# Building an interface on a YbjN domain-containing protein

Our target is a bacterial YbjN domain-containing protein, and our binder is a 91-residue minibinder.

Target sequence: MEEQEKREKFERLKFLLEETRFNFFADSDKGVCLIRFGDLQNADFDTVFVYLQGSEFDIIVATLTLLDGEKGYRYPREVYEECLKFNKKVALLKTQFDERYGDIDISYETWLATLPENLEMGIELLVSHGDAFAGELKKMLAGSKVGE

Starting binder, our first parent: MEYFNPHEDRDYFRIMMEVYDKYQDLSIRYKLVFEYSKKDGSVTARNKDGLEITYYRNGKVTYTSKVDPELVEIIAKAMSSFYIELVEKLR

The two are predicted to dock like this:
């Protein structure tokens, strides 16, 4: 895809976010918008990253890291099972394990053609459900450790 | 296509957010979006009302709307402090 076309789609993303209630910071070289949520209780990150994916740069991804890991780290099986249960139970959101970094993330994905109110709602759901789920996972991990 | 993963640039984004946090209240008060470009050597603040102010690493400030000069000075000063600290910490 041409660089100009990518810039135009990123401008569209910024326009959508400007129509939401969120205050955000943009990094134009990385092609990402960052939304700080300073009141999260449980998630390891307090920043939602919003960027574009797909071969046509037409899929918005908003993501929050719930458990920050490192390459090669593996969680107890029950953590992965809870992620799958979450995905079945909660609409619009998906949890995922990124084996490259050993993290559990949660994401909201939608088309760039979406409406600002849908993007706003999706990010609000991402943060509220994500932070609550991070708390559940951390409680599970604390209960499985000896001597913690 | 691979997911964008903040871990590839973990320290970079951590530093950016630490610096940006000092200016978030200003950004919220004036409803500004701050945008950094390493390629251009600049930080831009803009809002929906057509305000757009850019600070460049050489100290130049540009703006594209009629804005109270005192407001321009306040925002540009904050943007210069933000830019200088960001570049220093990313070095």
């Amino acid at each position: 895809m041409e660089e100009q076309e990518k810039r135009e789609k990123f401008e569209r993303l910024k326009f959508l976010l400007e129509e939401t209630r969120f205050n955000f910071f943009a990094d134009s070289d990385k092609g990402v918008c960052l939304i700080r949520f300073g009141d999260l209780q449980n998630a390891d990150f307090d920043t939602v990253f919003v960027y574009l994916q797909g071969s046509e740069f037409d899929i918005i991804v908003a993501t929050l890291t719930l458990l920050d890991g490192e390459k090669g780290y593996r969680y107890p099986r029950e953590v992965y099972e809870e992620c799958l249960k979450f995905n079945k139970k909660v609409a619009l959101l998906k949890t995922q394990f990124d084996e490259r970094y050993g993290d559990i993330d949660i994401s909201y994905e939608t088309w760039l053609a979406t409406l600002p109110e849908n993007l706003e709602m999706g990010i609000e759901l991402l943060v509220s459900h994500g932070d609550a789920f991070a708390g559940e996972l951390k409680k599970m991990l604390a209960g499985s450790k000896v001597g913690e | 296509m691979e997911y964008f993963n903040p871990h590839e640039d973990r320290d970079y984004f951590r530093i950016m957010m630490e610096v940006y946090d000092k200016y978030q209240d200003l950004s919220i008060r004036y409803k500004l979006v701050f945008e950094y470009s390493k390629k251009d050597g600049s930080v831009t603040a803009r809002n929906k009302d057509g305000l757009e102010i850019t600070y460049y690493r050489n100290g130049k400030v540009t703006y594209t709307s009629k804005v109270d000069p005192e407001l321009v000075e306040i925002i540009a000063k904050a943007m210069s402090s933000f830019y200088i600290e960001l570049v220093e910490k990313l070095r």

Every structure and every outcome here is computed; nobody has measured binding.

## From the N-terminal loop to strand 1

The first round makes four swaps in the binder: F4L, E8M, Y36L and K48H. In the parent, F4 covers the target's V32, F49 and Y51, and its backbone hydrogen-bonds to Y51. E8 forms a salt bridge with the target's R100, Y36 lies on F25 while its backbone pairs with A26 and S28, and K48 touches E18. Against the parent, this set is predicted to underperform by a wide margin, so the parent stays. The model finds no trustworthy placement, so there are no new contacts to read. Losing two aromatic rings and two charges may weaken the fit, but four swaps together can't be separated.

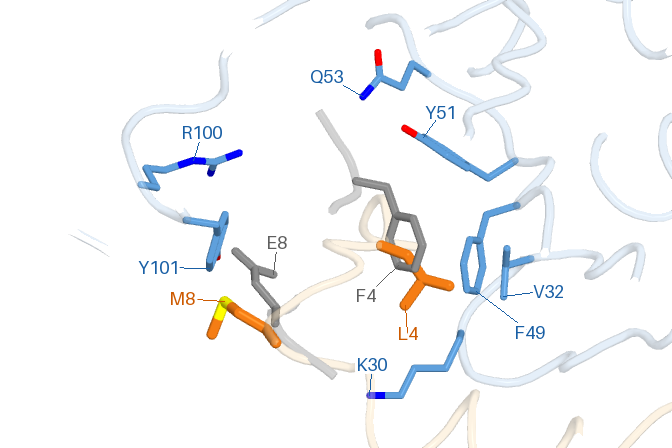
Close-up of F4L and E8M, with the variant laid onto the earlier design's pose: old side chains gray, new ones orange, and the target's K30, V32, F49, Y51, Q53, R100 and Y101 blue. In every panel, a dashed line is a polar contact in that particular model; some don't hold up in repeat predictions, and the text doesn't count them.

Next come F13Y and Y20M, both on helix 1. The binder's F13 rests on the target's K30, V32, L34 and F49. Y20 lies against F25 and hydrogen-bonds to N23. Introducing this pair is predicted to lower binding, and the parent is kept. Y13 touches the same four residues, while M20 keeps F25 but loses N23. One likely reason is that methionine can't replace the tyrosine's polar contact, though the extra hydroxyl at 13 could also matter.

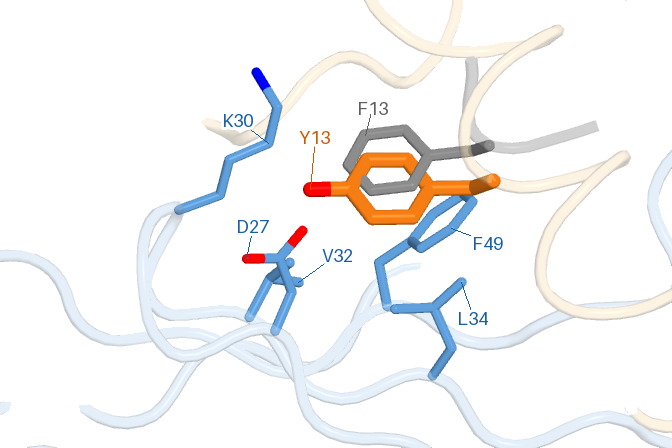
Close-up of F13Y, with the target's D27, K30, V32, L34 and F49.

The next round combines S27D, F34V, E35Q and K48Y. The binder's S27 hydrogen-bonds to the target's N23. F34 lies on F25 and pairs backbone to backbone with A26. E35 forms a salt bridge with K14 and lies near A26 and S28, though E11 sits close by with the same charge. K48 again touches E18. Applied to the parent, the set strongly disfavors binding, by prediction, and is dropped. No reliable pose emerges. E35Q gives up the charge that attracts K14, a plausible part of the loss, but the round doesn't isolate it.

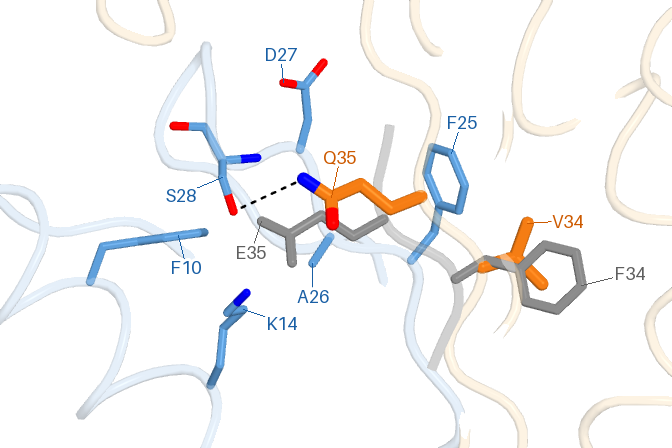
Close-up of E35Q and F34V, with the target's F10, K14, F25, A26, D27 and S28.

## Helix 1 and the N-terminal loop

Now a single swap, M16F. In the parent, M16 sits on helix 1 against the target's F25 and D27. The call is a probably much worse binder, so M16 remains. F16 still meets F25 but no longer D27, and the binder's Y20, S27 and I28 all lose N23. A bulky, rigid ring may fit this spot less easily than methionine's flexible chain.

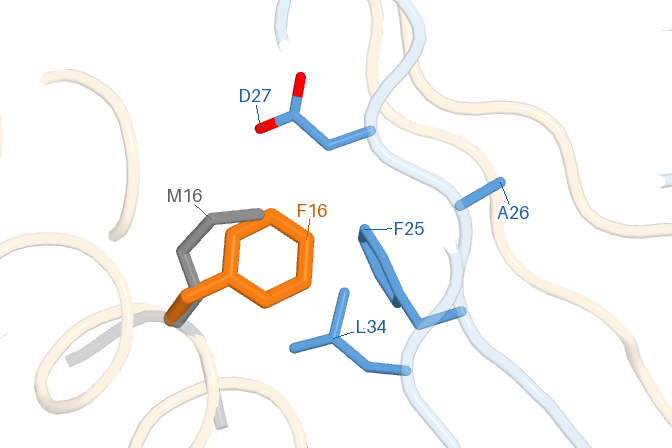
Close-up of M16F, with the target's F25, A26, D27 and L34.

The following round takes Y3H, F4Y, S27E and R46E. The binder's Y3 rests on the target's Q53, F4 covers V32, F49 and Y51, and S27 hydrogen-bonds to N23. R46 sits near K14, a like charge. Against the parent, this set is predicted to come out about level, and the parent is retained. H3 adds a hydrogen bond to Q53, Y4 keeps only V32, and E27 touches N23 without the hydrogen bond. E46 now sits near E18, so one like-charge neighbor replaces another. Gains and losses may roughly cancel.

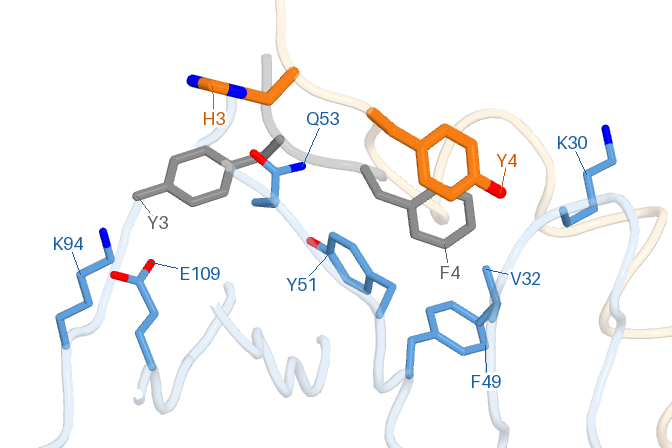
Close-up of F4Y and Y3H, with the target's K30, V32, F49, Y51, Q53, K94 and E109.

Back in the loop, we try F4H, N5F, L32F and E35L. F4 has its usual aromatic and aliphatic neighbors on the target. N5 hydrogen-bonds to D98 and touches Y101, L32 offers a backbone hydrogen bond to N23, and E35 holds K14. Introducing these four is predicted to lower binding sharply, and none is carried forward. Again the model can't settle on a pose. E35L removes the charge facing K14, and F4H puts a more polar ring among hydrophobic neighbors; either could hurt.

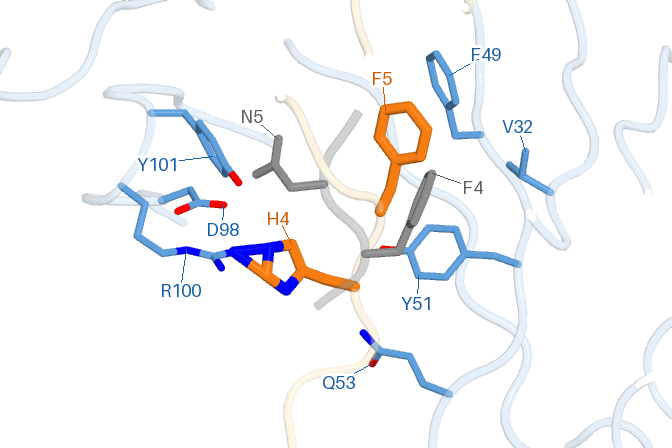
Close-up of F4H and N5F, with the target's V32, F49, Y51, Q53, D98, R100 and Y101.

## Where the loop meets helix 1

This round pairs P6A with Y12R. The binder's P6 touches the target's F49. Y12, one turn into the helix, hydrogen-bonds to D27 and lies on D27 and K30. Applied to the parent, the pair favors binding, by prediction. Both swaps are carried forward, so the new parent has A6 and R12. A6 still touches F49, while R12 forms salt bridges with D27 and D29 and stays against K30. A positive side chain beside two acids is the likely gain, though P6A came along with it.

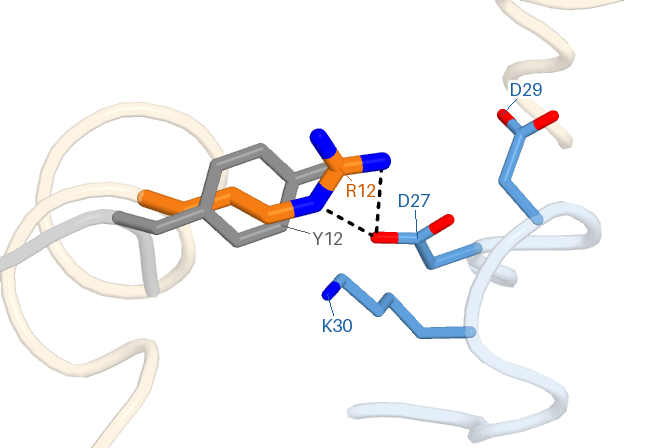
Close-up of Y12R, with the target's D27, D29 and K30.

On that parent we make F4G, D21N, L32Q and K39R. F4 now covers the target's F49 and Y51, and D21 forms a salt bridge with R36. L32 only grazes N23, and K39's backbone hydrogen-bonds to D29. The verdict is a probably far worse binder, and the parent holds. The whole pose shifts. G4 scarcely meets Y51, N21 keeps a hydrogen bond to R36 but no salt bridge, and R39 comes near R7, a like charge. Glycine has no side chain to cover the aromatic patch, which may account for part of the drop.

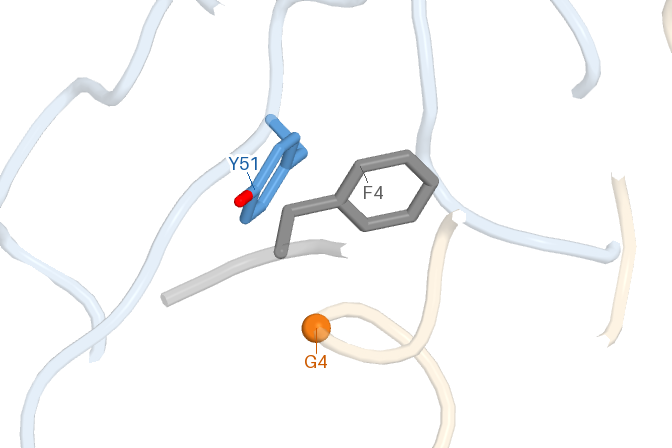
Close-up of F4G, with the old binder laid onto the new pose and the target's Y51.

Next, M1Y, F4M, A6M and H7Y. M1 grazes the target's Q53, F4 covers F49 and Y51, and A6 touches F49. H7 hydrogen-bonds to D68 and D103 and rests on Y101. Against the parent, the set is predicted to underperform badly, so all four revert. M4 keeps Y51 but loses F49, and M6 keeps F49. Y7 stays with Y101 but no longer reaches the two acids. That lost polar contact may contribute, as may the lost ring at 4.

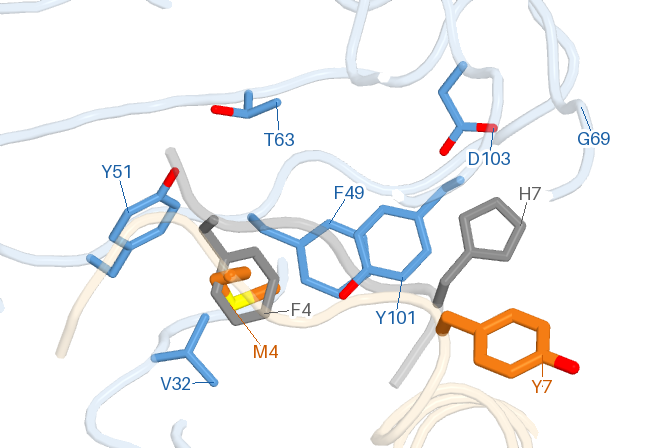
Close-up of H7Y and F4M, with the target's V32, F49, Y51, T63, G69, Y101 and D103.

Now R12A and K38N. The binder's R12 forms salt bridges with the target's D27 and D29 and lies on K30. K38's backbone hydrogen-bonds to D29. Introducing both is predicted to lower binding, and the parent stands. A12 has no steady contact with the target, whereas N38 keeps its backbone bond. The missing charge at 12 is the likelier cause, but the pair isn't split.

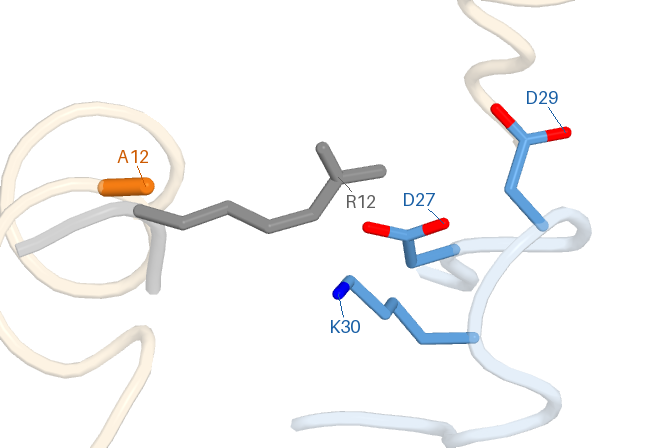
Close-up of R12A, with the target's D27, D29 and K30.

## Charges and rings around the edges

This time we swap F4K, R10K, F34L and K48L. F4 covers the target's F49 and Y51. R10 touches F45 and forms a salt bridge with D68. F34 pairs with the backbones of F24 and A26 and lies on F25, and K48 grazes E18 and E19. Applied to the parent, the set strongly disfavors binding, in the model's estimate, and goes no further. K10 actually gains a second salt bridge, to D103. But K4 merely grazes Y101, and L34 loses F25. Fewer aromatic contacts may outweigh the added charge pair.

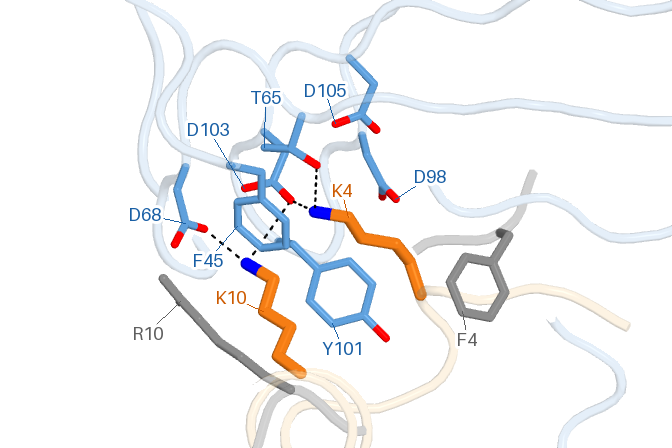
Close-up of R10K and F4K, with the target's F45, T65, D68, D98, Y101, D103 and D105.

K48L now goes in by itself. The parent's K48 grazes the target's E18 and E19. It is probably a much worse binder, so K48 stays. L48 touches E18 more firmly, so closer contact isn't the same as better contact. Leucine carries no charge to attract these two acids, which is the likely problem.

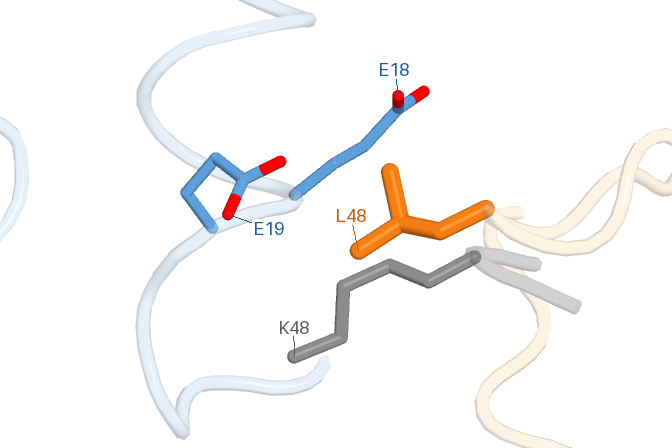
Close-up of K48L, with the target's E18 and E19.

The next round brings N5K, F13H, D21Q and S27L. The binder's N5 hydrogen-bonds to the target's D98 and D103 and lies on Y101. F13 covers D27, K30, V32, L34 and F49, D21 holds R36, and S27 grazes N23. Against the parent, this set is predicted to fall far short, and the parent survives. K5 loses steady contact. H13 keeps all five neighbors and adds a hydrogen bond to D27, Q21 keeps R36 without the salt bridge, and L27 gains a backbone hydrogen bond to N23. Histidine is more polar than phenylalanine, so it may suit the hydrophobic neighbors less well.

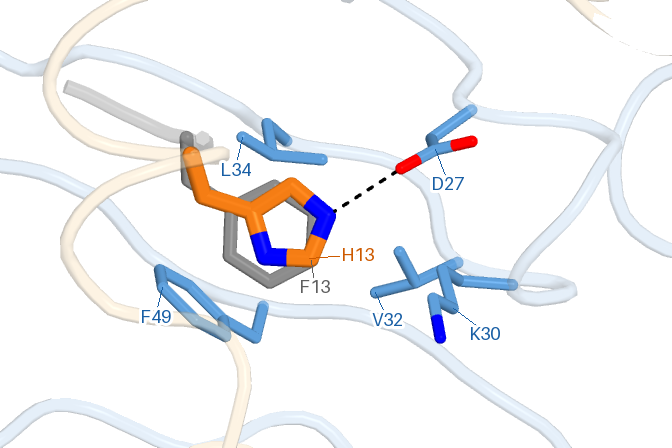
Close-up of F13H, with the target's D27, K30, V32, L34 and F49.

Then D9V, R12Q, D21R and K31L. The binder's D9 forms a salt bridge with the target's K30, R12 does so with D27 and D29, and D21 with R36. K31 grazes N23. Introducing these swaps is predicted to lower binding by a large margin, and they are set aside. The pose is unreliable. Three charge pairs are disturbed at once, and D21R sets positive against positive, a likely but unseparated cause.

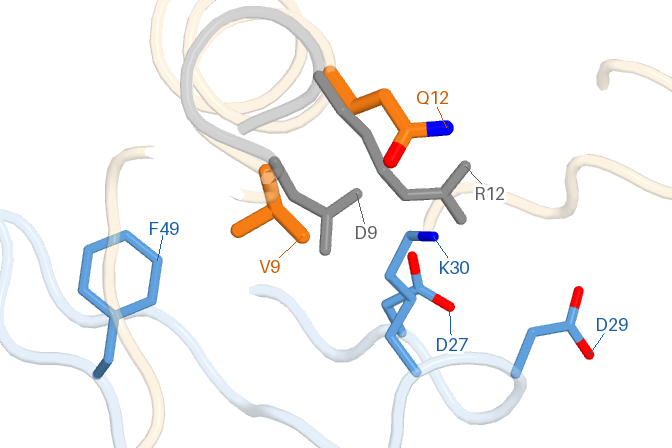
Close-up of R12Q and D9V, with the target's D27, D29, K30 and F49.

## The loop again, then the edge of strand 1

One swap here: A6K. The parent's A6 touches the target's F49 and little else. Applied to the parent, it favors binding, by prediction, and K6 is carried forward. K6 keeps F49, adds F45, hydrogen-bonds to T65 and forms salt bridges with D103 and D105. The binder's E2 and Y3 lose their contacts with Q53 and K94, so the gain comes despite those losses. A long, positive chain near two acids is the likely reason.

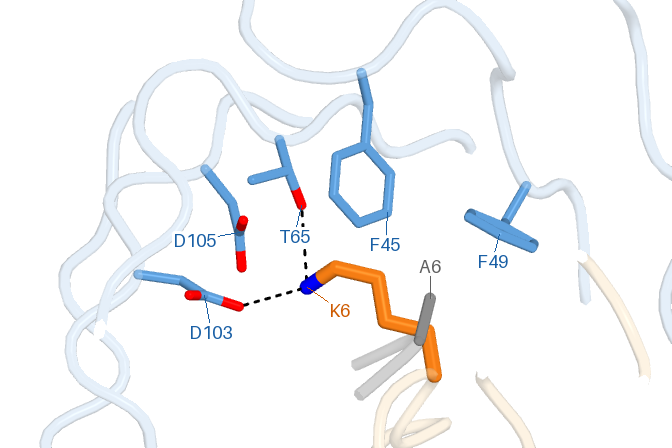
Close-up of A6K, with the target's F45, F49, T65, D103 and D105.

From this parent we try F4L, D9E, E18P and F82L. F4 covers the target's V32, F49 and Y51, D9 holds K30, E18 grazes R36, and F82, on helix 2, lies on F25. This is probably a far worse binder, and the parent is unchanged. No dependable pose appears. Proline fits poorly inside a helix, so E18P may disturb helix 1, though the two lost rings could matter too.

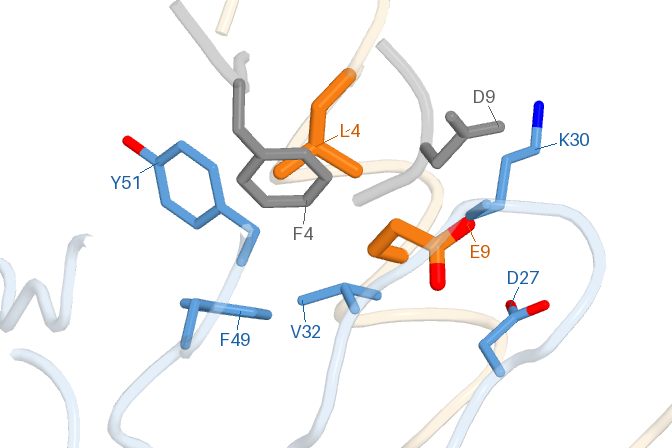
Close-up of F4L and D9E, with the variant laid onto the earlier design's pose and the target's D27, K30, V32, F49 and Y51.

The next set is E2K, V33A, K38E and K39E. The binder's E2 has no steady contact. V33 touches the target's E18 and F24, and the backbones of K38 and K39 hydrogen-bond to D29. Against the parent, the set is predicted to outperform, and all four swaps join the parent. K2 pairs backbone to backbone with D29, and A33 keeps F24. E38 and E39 keep their backbone bonds despite sitting near D29, a like charge, and E39 adds a salt bridge with R7. That new charge pair may help, but no single swap earns the credit.

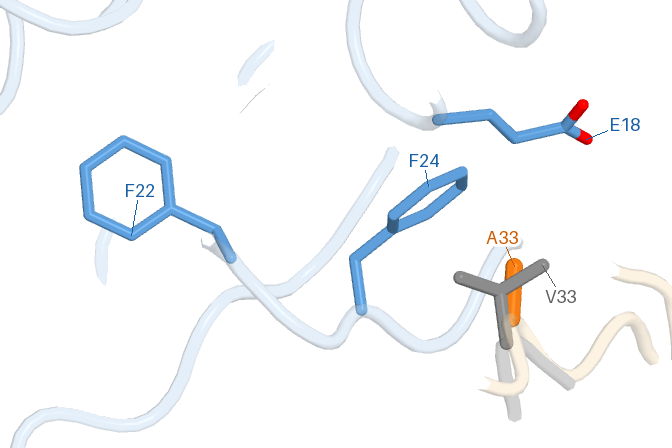
Close-up of V33A, with the target's E18, F22 and F24.

## Helix 1 against R36 and F25

Now D21E. The parent's D21 forms a salt bridge with the target's R36. Introducing it is predicted to leave binding about intact, and D21 is kept. E21 makes the same salt bridge, although the binder's K6 loses F45. The same charge probably does the same job, one carbon longer.

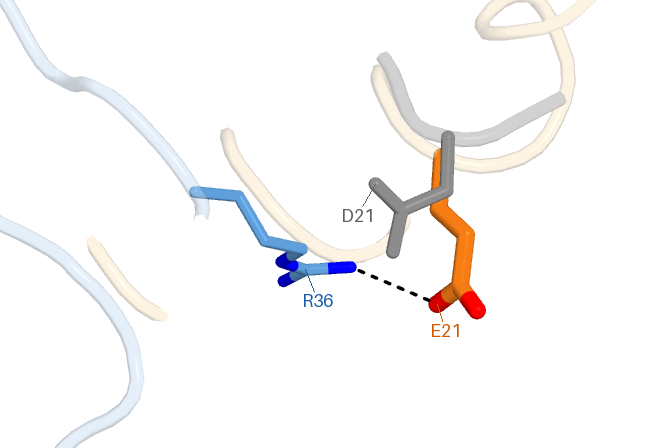
Close-up of D21E, with the target's R36.

M16F returns, on the current parent. M16 again rests on the target's F25 and D27. Applied here, it disfavors binding, by prediction, and M16 stays. F16 keeps both neighbors, while K6 loses F45 and F13 loses K30. The contacts explain little, but the stiffer ring may again fit less well than methionine.

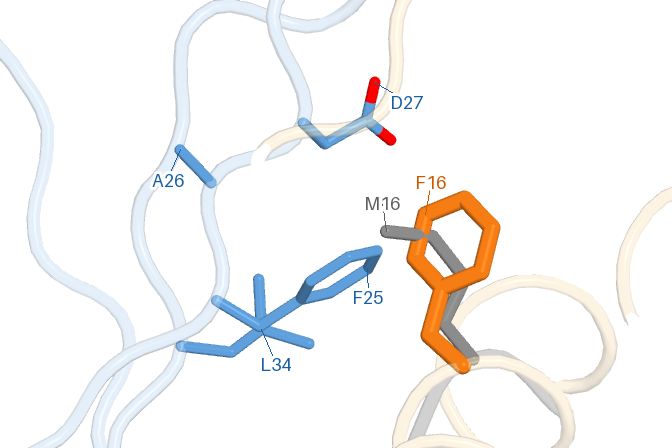
Close-up of M16F, with the target's F25, A26, D27 and L34.

The overall best is therefore the parent carrying E2K, P6K, Y12R, V33A, K38E and K39E, predicted to bind far better than the start.

Final binder: MKYFNKHEDRDRFRIMMEVYDKYQDLSIRYKLAFEYSEEDGSVTARNKDGLEITYYRNGKVTYTSKVDPELVEIIAKAMSSFYIELVEKLR

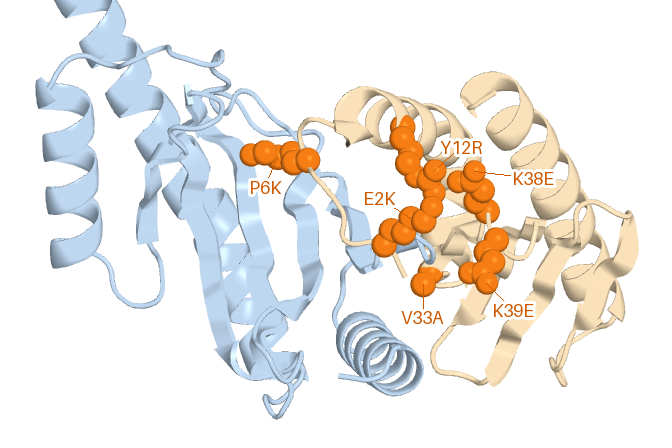
The whole final complex, target pale blue and binder pale orange, with the side chains that differ from the start as orange spheres.

## What this target wants from a binder

The predictions favor a hydrophobic center ringed by matched charges. At position 4, keep an aromatic ring over the target's V32, F49 and Y51: phenylalanine is the safe choice, and tyrosine appears only in a round that comes out level. Leucine, methionine, histidine, lysine and glycine all sit in much weaker sets, though always in company. Phenylalanine also looks best at 13, again from combined swaps. At 16, methionine is favored over phenylalanine on two different parents.

For charge, the clearest lesson is lysine at 6, facing D103 and D105. Arginine at 12, facing D27 and D29, has good but less isolated support. Keep a positive chain at 48, near E18 and E19, since leucine alone costs a great deal. Keep an acid at 21 for R36, where aspartate and glutamate look interchangeable. Glutamate at 35, facing K14, and aspartate at 9, facing K30, look worth keeping, but no round tests either alone.

At strand 1's edge, the backbone bonds to D29 tolerate glutamates at 38 and 39. Avoid stripping charge from a matched pair, and don't judge a swap by its contact count: leucine at 48 touches more and is still predicted to do worse.